# Mutating an antibody against a Bilophila DUF302 protein

The target is a DUF302 domain-containing protein from Bilophila: MHTTEGLVSKPCAGSVETVWNRLLETLKILNVPLFATVDHAANARAAGLFMPETRVAFFGKPAVGTHLMLERPEVALELPLRIVISEVPGEGTMLFMPDILWLAHRYGIDPQLDSLRKTLGFMALVSDKVCGD

The starting antibody Fv, numbered sequentially along its heavy (H:) and light (L:) chains, is: VH: QVQLVQSGAEVKKPGSSVKVSCKASGGTLSKYIVSWVRQAPGQGLEYLGYISQRAQEIRYNQKFKGRVTITADKSTSTAYMELSSLRSEDTAVYYCARNNRKPNIPSALAYWGQGTMVTVSS VL: DVVMTQSPLSLPVTLGQPASISCRSSQSLKLYSPYEWLYWFQQRPGQSPRRLIYKVSNRDSGVPDRFSGSGSGTDFTLKISRVEAEDVGVYYCMQNLFPPKTFGQGTKLEIK

Computed backbone of the complex, before any changes:
Amino acid sequence: MHTTEGLVSKPCAGSVETVWNRLLETLKILNVPLFATVDHAANARAAGLFMPETRVAFFGKPAVGTHLMLERPEVALELPLRIVISEVPGEGTMLFMPDILWLAHRYGIDPQLDSLRKTLGFMALVSDKVCGD
Amino acid sequence: QVQLVQSGAEVKKPGSSVKVSCKASGGTLSKYIVSWVRQAPGQGLEYLGYISQRAQEIRYNQKFKGRVTITADKSTSTAYMELSSLRSEDTAVYYCARNNRKPNIPSALAYWGQGTMVTVSS
Amino acid sequence: DVVMTQSPLSLPVTLGQPASISCRSSQSLKLYSPYEWLYWFQQRPGQSPRRLIYKVSNRDSGVPDRFSGSGSGTDFTLKISRVEAEDVGVYYCMQNLFPPKTFGQGTKLEIK
Repeated sequence: MHTTEGLVSKPCAGSVETVWNRLLETLKILNVPLFATVDHAANARAAGLFMPETRVAFFGKPAVGTHLMLERPEVALELPLRIVISEVPGEGTMLFMPDILWLAHRYGIDPQLDSLRKTLGFMALVSDKVCGD
Repeated sequence: QVQLVQSGAEVKKPGSSVKVSCKASGGTLSKYIVSWVRQAPGQGLEYLGYISQRAQEIRYNQKFKGRVTITADKSTSTAYMELSSLRSEDTAVYYCARNNRKPNIPSALAYWGQGTMVTVSS
Repeated sequence: DVVMTQSPLSLPVTLGQPASISCRSSQSLKLYSPYEWLYWFQQRPGQSPRRLIYKVSNRDSGVPDRFSGSGSGTDFTLKISRVEAEDVGVYYCMQNLFPPKTFGQGTKLEIK
């Protein structure tokens, strides 16, 4: 498996449906606004095509994201944050999310800036709850 | 080309406070993260905290237990660090430093001021 | 706080010979990505610190190629292939991954 720059990948036990529901429940328990979802496999079927189950959740807290965009306006291209839950042939169910430290590098942001640190910790917490042991 | 110019040396008594200034020559500081680092005589470097006017964020190293206050004045393009309840172990050179905003290059502590000697003695 | 431990603390070197400085962190600086936020600073006598190396091995602008950094995880090294008189000073490693930023104790490089 190739390591992709700017990407965090984690294997998750269970079906896409099971892991997806755990993600949604995690966001609800943490009182985090869910802005949008995308069901890529459903969209593919609507176009007469097939792909493995792949779902994207877009979420975030404006109180944190606003500080990042004030520091570096171009970061708005990367927000709101998202997590992908995907069935990957040969790998099972995978979680994909942005590498927050890569974002810091890419946009010239000090990784110890409070808003970036909160973002990093929050995404780690969510991914661990969704795909941890 | 930006130079960071700090206020002059100070001699203080224990229990008092000191406020050190840091100003960008020929430019503005409000676009940058300004950090403060100190160095006791013959000792290493110690991080105090930062201010980002753009991100509206100020953070301190908890080691100083609320004795350090970092501020900035946008109208004069000057950042300040104030250390209160001074002790002899606070004798040090205090540096300001600012980040580099270029993408794909690490931001932190890219450009340093000349340092300000603060001596705490009775 | 992440503790950065440098060795040696004093490094006398003959002009033209190599020098090597070790830095060890109390926690791994390697997370999910290959980015390790480990920096090296040089402080010449009577001067402010100067950033020398960023992210383990990348030289800052204007830094001679005789300086190189390496390492991963908890163990990092700064090497000077041929020490010159202008290299005299104190060298600090710093980690910038876990707040607060923390520096090593410094390694004083001297020409013997």

Every structure and outcome here comes from computed predictions of the interface, with nothing measured experimentally.

## Round 1: Heavy position 33

Mutating H:isoleucine 33 to tyrosine is predicted to boost binding greatly. In CDR-H1, the isoleucine rests against the target's Glu71 (target residues carry no prefix). The tyrosine instead lies against Asp110 and Leu113, suggesting that a broad ring covers this patch better than a short, branched side chain. This variant becomes the template, the design on which further mutations are made.

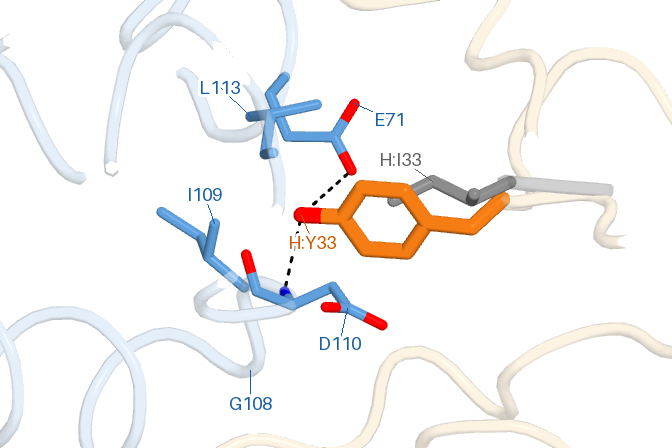
H:isoleucine 33 to tyrosine near Glu71, Asp110 and Leu113, with the old side chain gray, the new one orange and target residues blue. Here and below, any dashes link polar atoms that lie close in one sampled model; the text counts only contacts that most of the models share.

## Round 2: Heavy positions 50, 99 and 103

Together, H:tyrosine 50 to isoleucine, H:asparagine 99 to valine and H:proline 103 to isoleucine are expected to hurt badly. In the template, H:Tyr50 touches Leu113 and hydrogen-bonds to the Asp114 backbone, while the other two only graze the target. Isoleucine cannot make that bond, but the variant has no reliable modelled placement, so the cause is uncertain. The template stays.

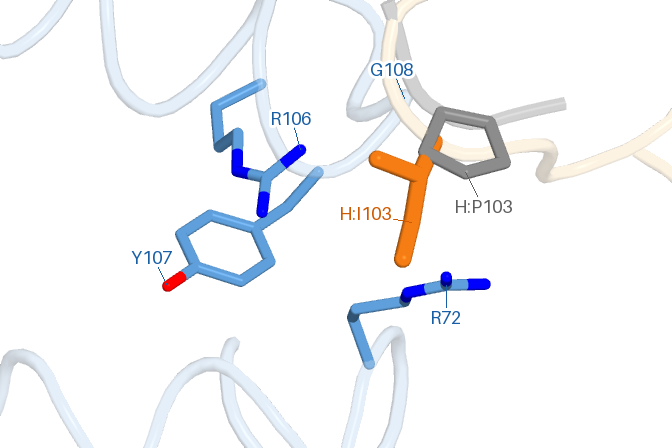
H:proline 103 to isoleucine beside Arg72, Arg106 and Gly108.

## Round 3: Heavy positions 54, 57 and 59

Changing H:arginine 54 to lysine, H:glutamate 57 to asparagine and H:arginine 59 to glycine is predicted to diminish binding sharply. CDR-H2 loses the hydrogen bond from H:Arg54 to the Leu70 backbone and the salt bridge from H:Arg59 to Asp114. The shorter H:Asn57 keeps only part of the glutamate's hold around Asp114 and Ser115. Any of these losses could matter, and none of the mutations is kept.

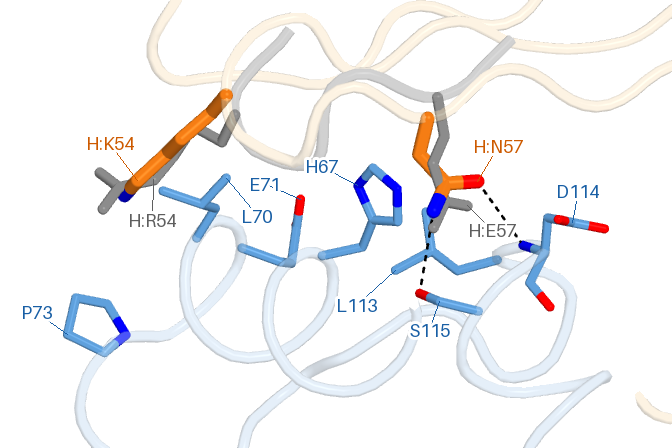
H:glutamate 57 to asparagine and H:arginine 54 to lysine near Leu70, Asp114 and Ser115.

## Round 4: Heavy position 104, light positions 30 and 34

Predicted binding is essentially unchanged by H:asparagine 104 to glycine, L:lysine 30 to leucine and L:proline 34 to lysine. Backbone hydrogen bonds from H:Asn104 to His105 and Arg106 disappear, L:Lys34 reaches Thr3, and light position 30 remains unengaged. The lost bonds may be dispensable, or offset by the new contact. The template is retained.

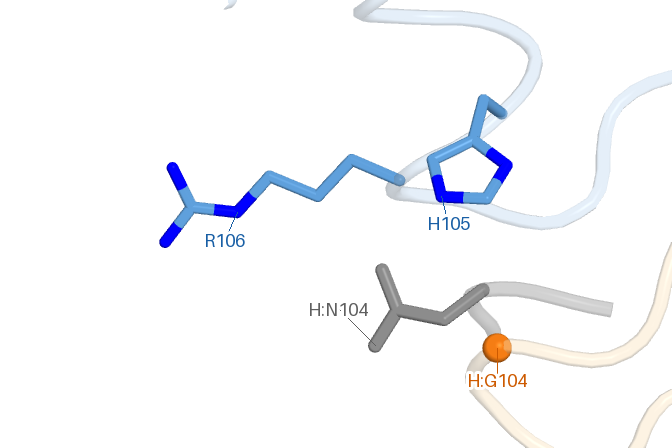
H:asparagine 104 to glycine beside His105 and Arg106.

## Round 5: Light positions 32, 33 and 35

In CDR-L1, L:tyrosine 32 to asparagine, L:serine 33 to threonine and L:tyrosine 35 to asparagine are expected to help. L:Asn32 trades contact with Val8 for a hydrogen bond to Asp99, and L:Thr33 meets Glu5. L:Asn35 gives up the ring's contacts with Glu5, Trp102 and His105, so the net gain may conceal a cost. All three enter the template.

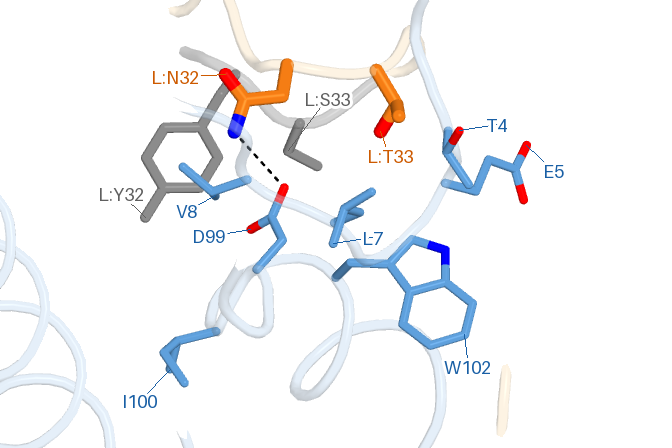
L:tyrosine 32 to asparagine and L:serine 33 to threonine near Glu5, Val8 and Asp99.

## Round 6: Heavy positions 52, 54 and 101

Combining H:serine 52 to lysine, H:arginine 54 to tryptophan and H:arginine 101 to tyrosine is predicted to diminish binding severely. The original residues hydrogen-bond to Glu71, Leu70 and Arg72, respectively. Bulkier replacements might crowd this stretch, although the variant cannot be positioned with enough certainty to tell. The template stands.

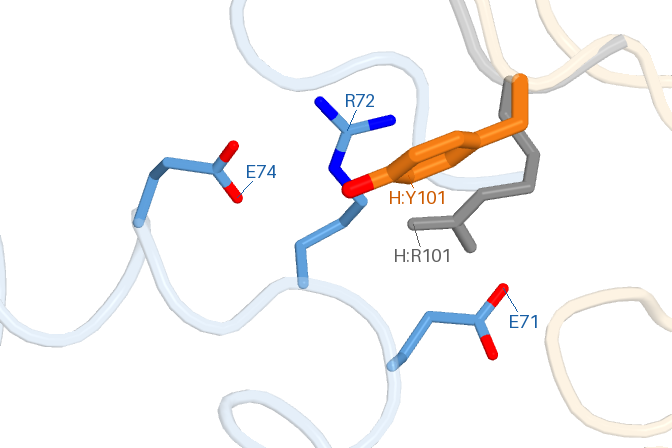
H:arginine 101 to tyrosine near Glu71 and Arg72, with the variant overlaid on the template's pose.

## Round 7: Heavy positions 33 and 107, light position 35

The mutations H:tyrosine 33 to tryptophan, H:serine 107 to aspartate and L:asparagine 35 to tyrosine are predicted to boost binding. H:Trp33 still covers Asp110 and Leu113, while H:Asp107 loses the serine's bond to the Gly108 backbone. The restored L:Tyr35 lies against Trp102 and His105 and hydrogen-bonds to the backbones of Leu101 and Trp102. That pairing of ring and hydroxyl plausibly contributes, though its effect is not isolated. All three are carried forward.

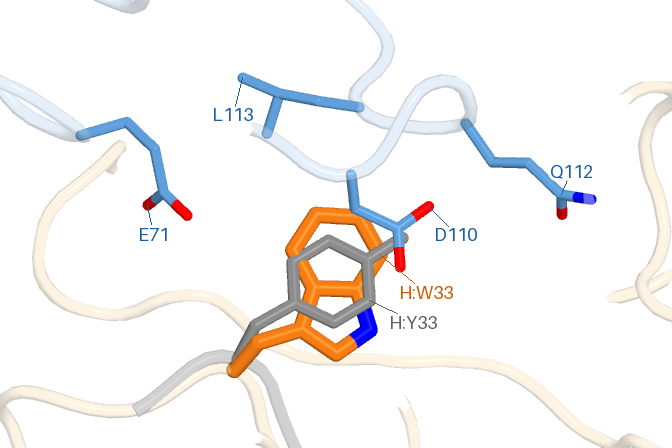
H:tyrosine 33 to tryptophan beside Asp110 and Leu113.

## Round 8: Heavy positions 54 and 57, light position 31

Introducing H:arginine 54 to methionine, H:glutamate 57 to histidine and L:leucine 31 to valine is expected to hurt. Methionine cannot donate the hydrogen bond to the Leu70 backbone, histidine loses the bonds to Ser115, and the shorter valine scarcely reaches Leu101. H:Tyr50 also loses its hold, and new contacts from H:Trp33 apparently do not compensate. The mutations are dropped.

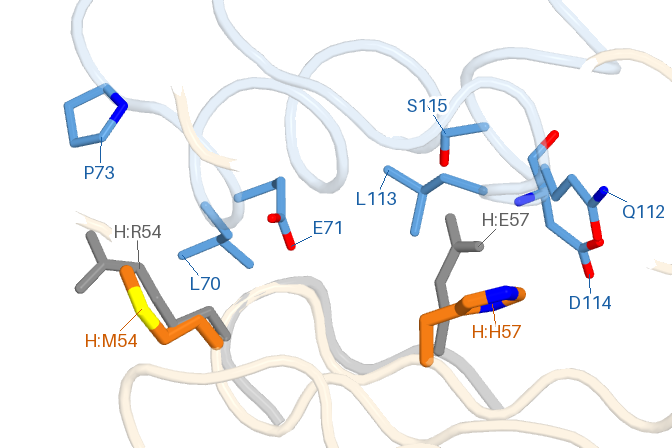
H:glutamate 57 to histidine and H:arginine 54 to methionine near Leu70, Asp114 and Ser115.

## Round 9: Heavy position 108, light positions 96 and 98

With H:alanine 108 to valine, L:asparagine 96 to isoleucine and L:phenylalanine 98 to tyrosine, binding is predicted to diminish greatly. Both CDR-L3 positions keep their backbone bonds to Gln112, but L:Ile96 cannot make the asparagine's side-chain bond to it. H:Val108 presses against Asp110. Placing nonpolar groups at this polar loop may be costly. The template is unchanged.

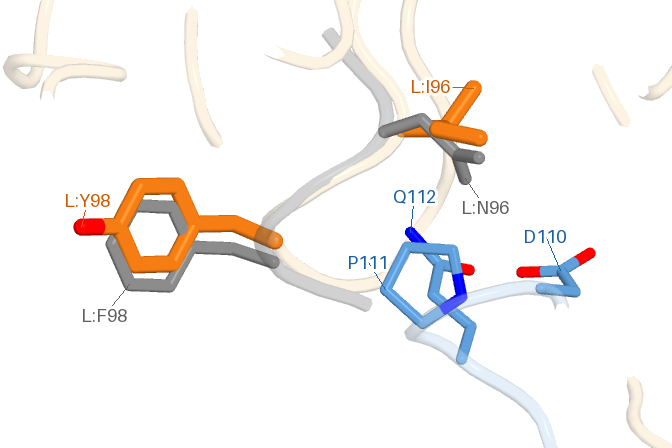
L:asparagine 96 to isoleucine and L:phenylalanine 98 to tyrosine beside Asp110, Pro111 and Gln112.

## Round 10: Heavy position 106, light positions 35 and 95

This round makes H:proline 106 to alanine, L:tyrosine 35 to glycine and L:glutamine 95 to proline, a set expected to hurt considerably. H:Ala106 loses contact with Gly108, and L:Gly35 forfeits all the tyrosine's interactions. L:Pro95 may also distort CDR-L3, since neighbouring L:Asn96 loses its backbone bond to Gln112. Nothing is carried forward.

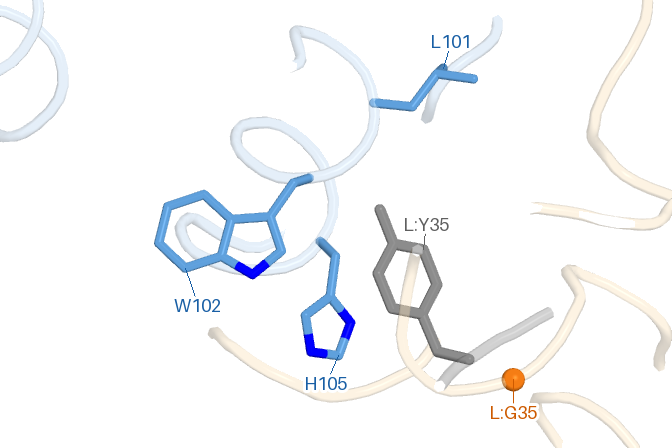
L:tyrosine 35 to glycine beside Leu101, Trp102 and His105.

## Round 11: Light positions 33, 34 and 55

Mutating L:threonine 33 to serine, L:proline 34 to asparagine and L:lysine 55 to asparagine is predicted to diminish binding. In the current template, L:Thr33 leans on Trp102 and L:Pro34 on Glu5, and both contacts fade. In CDR-L2, asparagine seems too short to reproduce the lysine's hydrogen bond and packing with His105. The template remains.

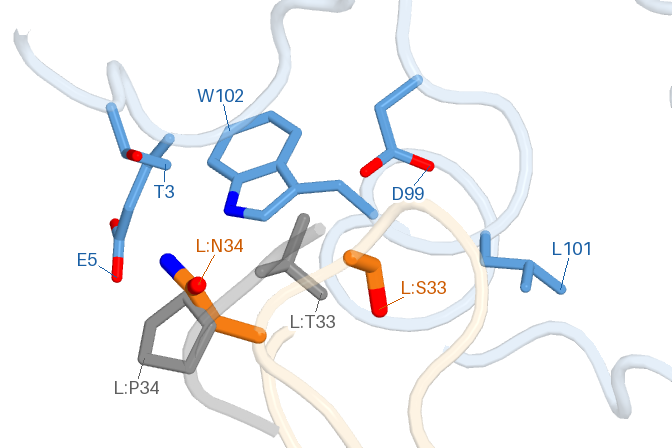
L:threonine 33 to serine and L:proline 34 to asparagine near Glu5 and Trp102, with the template overlaid on the variant's pose.

## Round 12: Heavy position 33

On its own, H:tryptophan 33 to isoleucine is expected to hurt. The side chain leaves Asp110 and Leu113 for Glu71, and a regained salt bridge from H:Arg101 to Glu71 appears insufficient to compensate. Like round 1, this isolates the position and supports an aromatic ring over isoleucine. H:Trp33 stays.

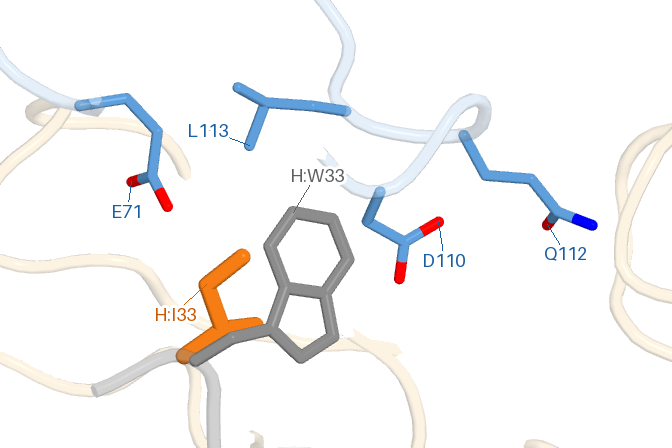
H:tryptophan 33 to isoleucine among Glu71, Asp110 and Leu113.

## Round 13: Light position 98

Changing L:phenylalanine 98 to histidine leaves predicted binding about the same. Both residues hydrogen-bond to Gln112 through their own backbone, which probably explains why the choice of ring matters little. The template keeps L:Phe98.

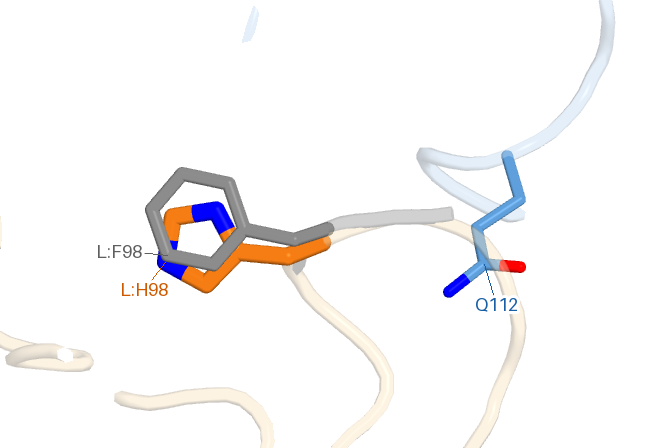
L:phenylalanine 98 to histidine beside Gln112.

## Round 14: Heavy positions 33 and 56, light position 98

Together, H:tryptophan 33 to isoleucine, H:glutamine 56 to arginine and L:phenylalanine 98 to leucine are predicted to diminish binding. H:Ile33 again gives up Asp110 and Leu113, H:Arg56 only brushes Leu70 where the glutamine rested, and L:Leu98 preserves the backbone bond. Given round 12, losing the tryptophan could be explanation enough. The variant is set aside.

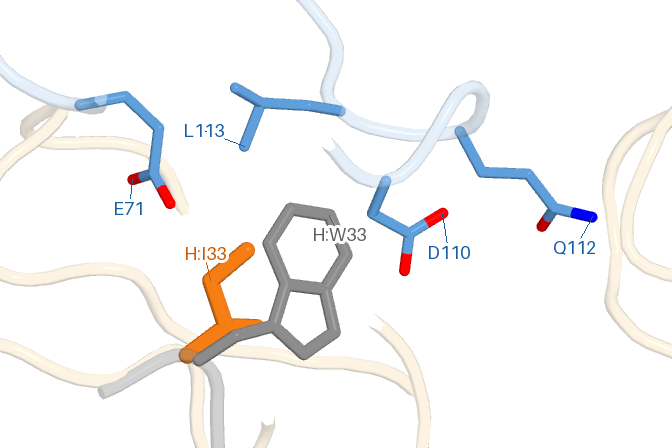
H:tryptophan 33 to isoleucine near Glu71, Asp110 and Leu113.

## Round 15: Heavy position 33, light positions 32 and 98

The combination of H:tryptophan 33 to isoleucine, L:asparagine 32 to tyrosine and L:phenylalanine 98 to leucine is expected to hurt badly. H:Ile33 and L:Leu98 behave as before. Whereas L:Asn32 now only grazes Thr3, the tyrosine lies against Val8 and Asp99, and elsewhere L:Asn96 loses its backbone bond to Gln112. Alongside rounds 5 and 14, this suggests that L:Tyr32 is unfavorable despite its added contact. The template holds.

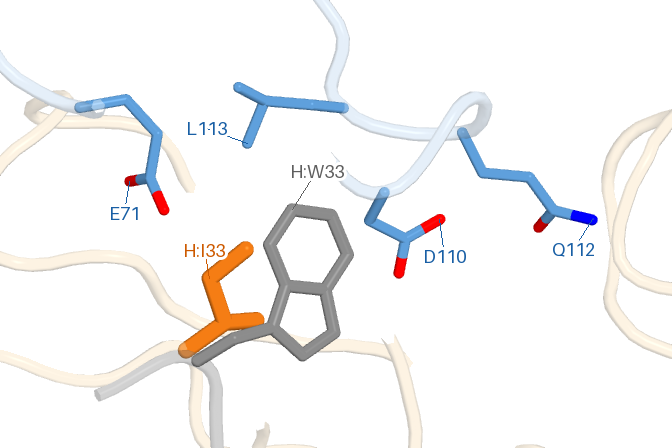
H:tryptophan 33 to isoleucine with Glu71, Asp110, Gln112 and Leu113.

## Round 16: Heavy position 101, light positions 35 and 96

Making H:arginine 101 to tyrosine, L:tyrosine 35 to leucine and L:asparagine 96 to glutamine is predicted to diminish binding steeply. H:Tyr101 settles against Arg72. L:Leu35 still touches Trp102 and His105 but lacks a hydroxyl for the target's backbone, and the longer L:Gln96 redirects its side-chain bond from Gln112 to Asp110. Packing alone may not replace well-placed hydrogen bonds. These mutations are discarded.

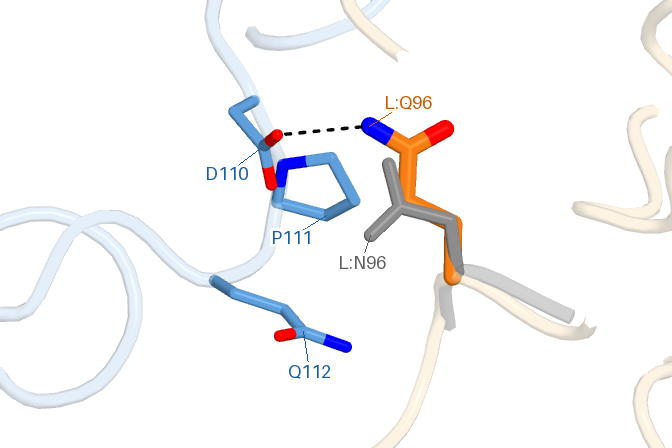
L:asparagine 96 to glutamine beside Asp110, Pro111 and Gln112.

## What this target wants from a binder

The best design is the template from round 7: VH: QVQLVQSGAEVKKPGSSVKVSCKASGGTLSKYWVSWVRQAPGQGLEYLGYISQRAQEIRYNQKFKGRVTITADKSTSTAYMELSSLRSEDTAVYYCARNNRKPNIPDALAYWGQGTMVTVSS VL: DVVMTQSPLSLPVTLGQPASISCRSSQSLKLNTPYEWLYWFQQRPGQSPRRLIYKVSNRDSGVPDRFSGSGSGTDFTLKISRVEAEDVGVYYCMQNLFPPKTFGQGTKLEIK

It differs from the start by H:Trp33, H:Asp107, L:Asn32 and L:Thr33. Together these are predicted to boost binding greatly, with moderate confidence in the modelled interface.

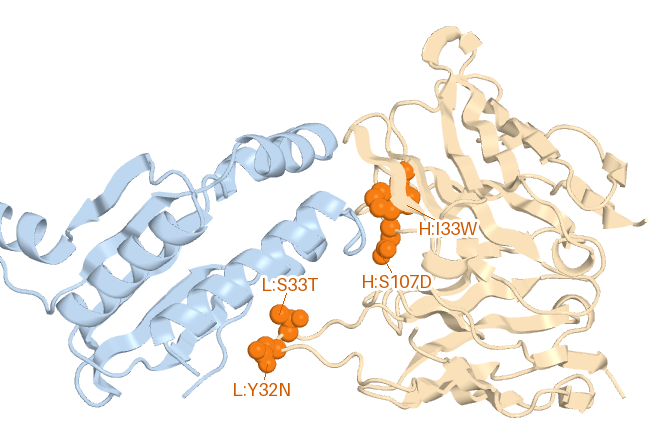
The final complex, with the target pale blue, the antibody pale orange and side chains that differ from the start as orange spheres.

The predictions favor a binder that grips the target from Asp110 to Ser115. The clearest preference is for a large aromatic residue at heavy position 33, over Asp110 and Leu113. Evidence from combined mutations also supports keeping H:Tyr50 against Leu113, H:Glu57 bonded to Ser115, positively charged H:Arg59 opposite Asp114, and the short amide of L:Asn96 at Gln112.

On the flanks, the predictions lean toward H:Arg54 as a donor to the Leu70 backbone, the ring and hydroxyl of L:Tyr35 near Trp102, and the long reach of L:Lys55 to His105. Small polar residues appear to suit light positions 32 and 33, while light position 98 accepts histidine as readily as phenylalanine.

They argue against isoleucine at heavy position 33 and, less directly, against tyrosine at light position 32, a nonpolar or longer side chain at light position 96, and stripping the polar contacts from CDR-H2.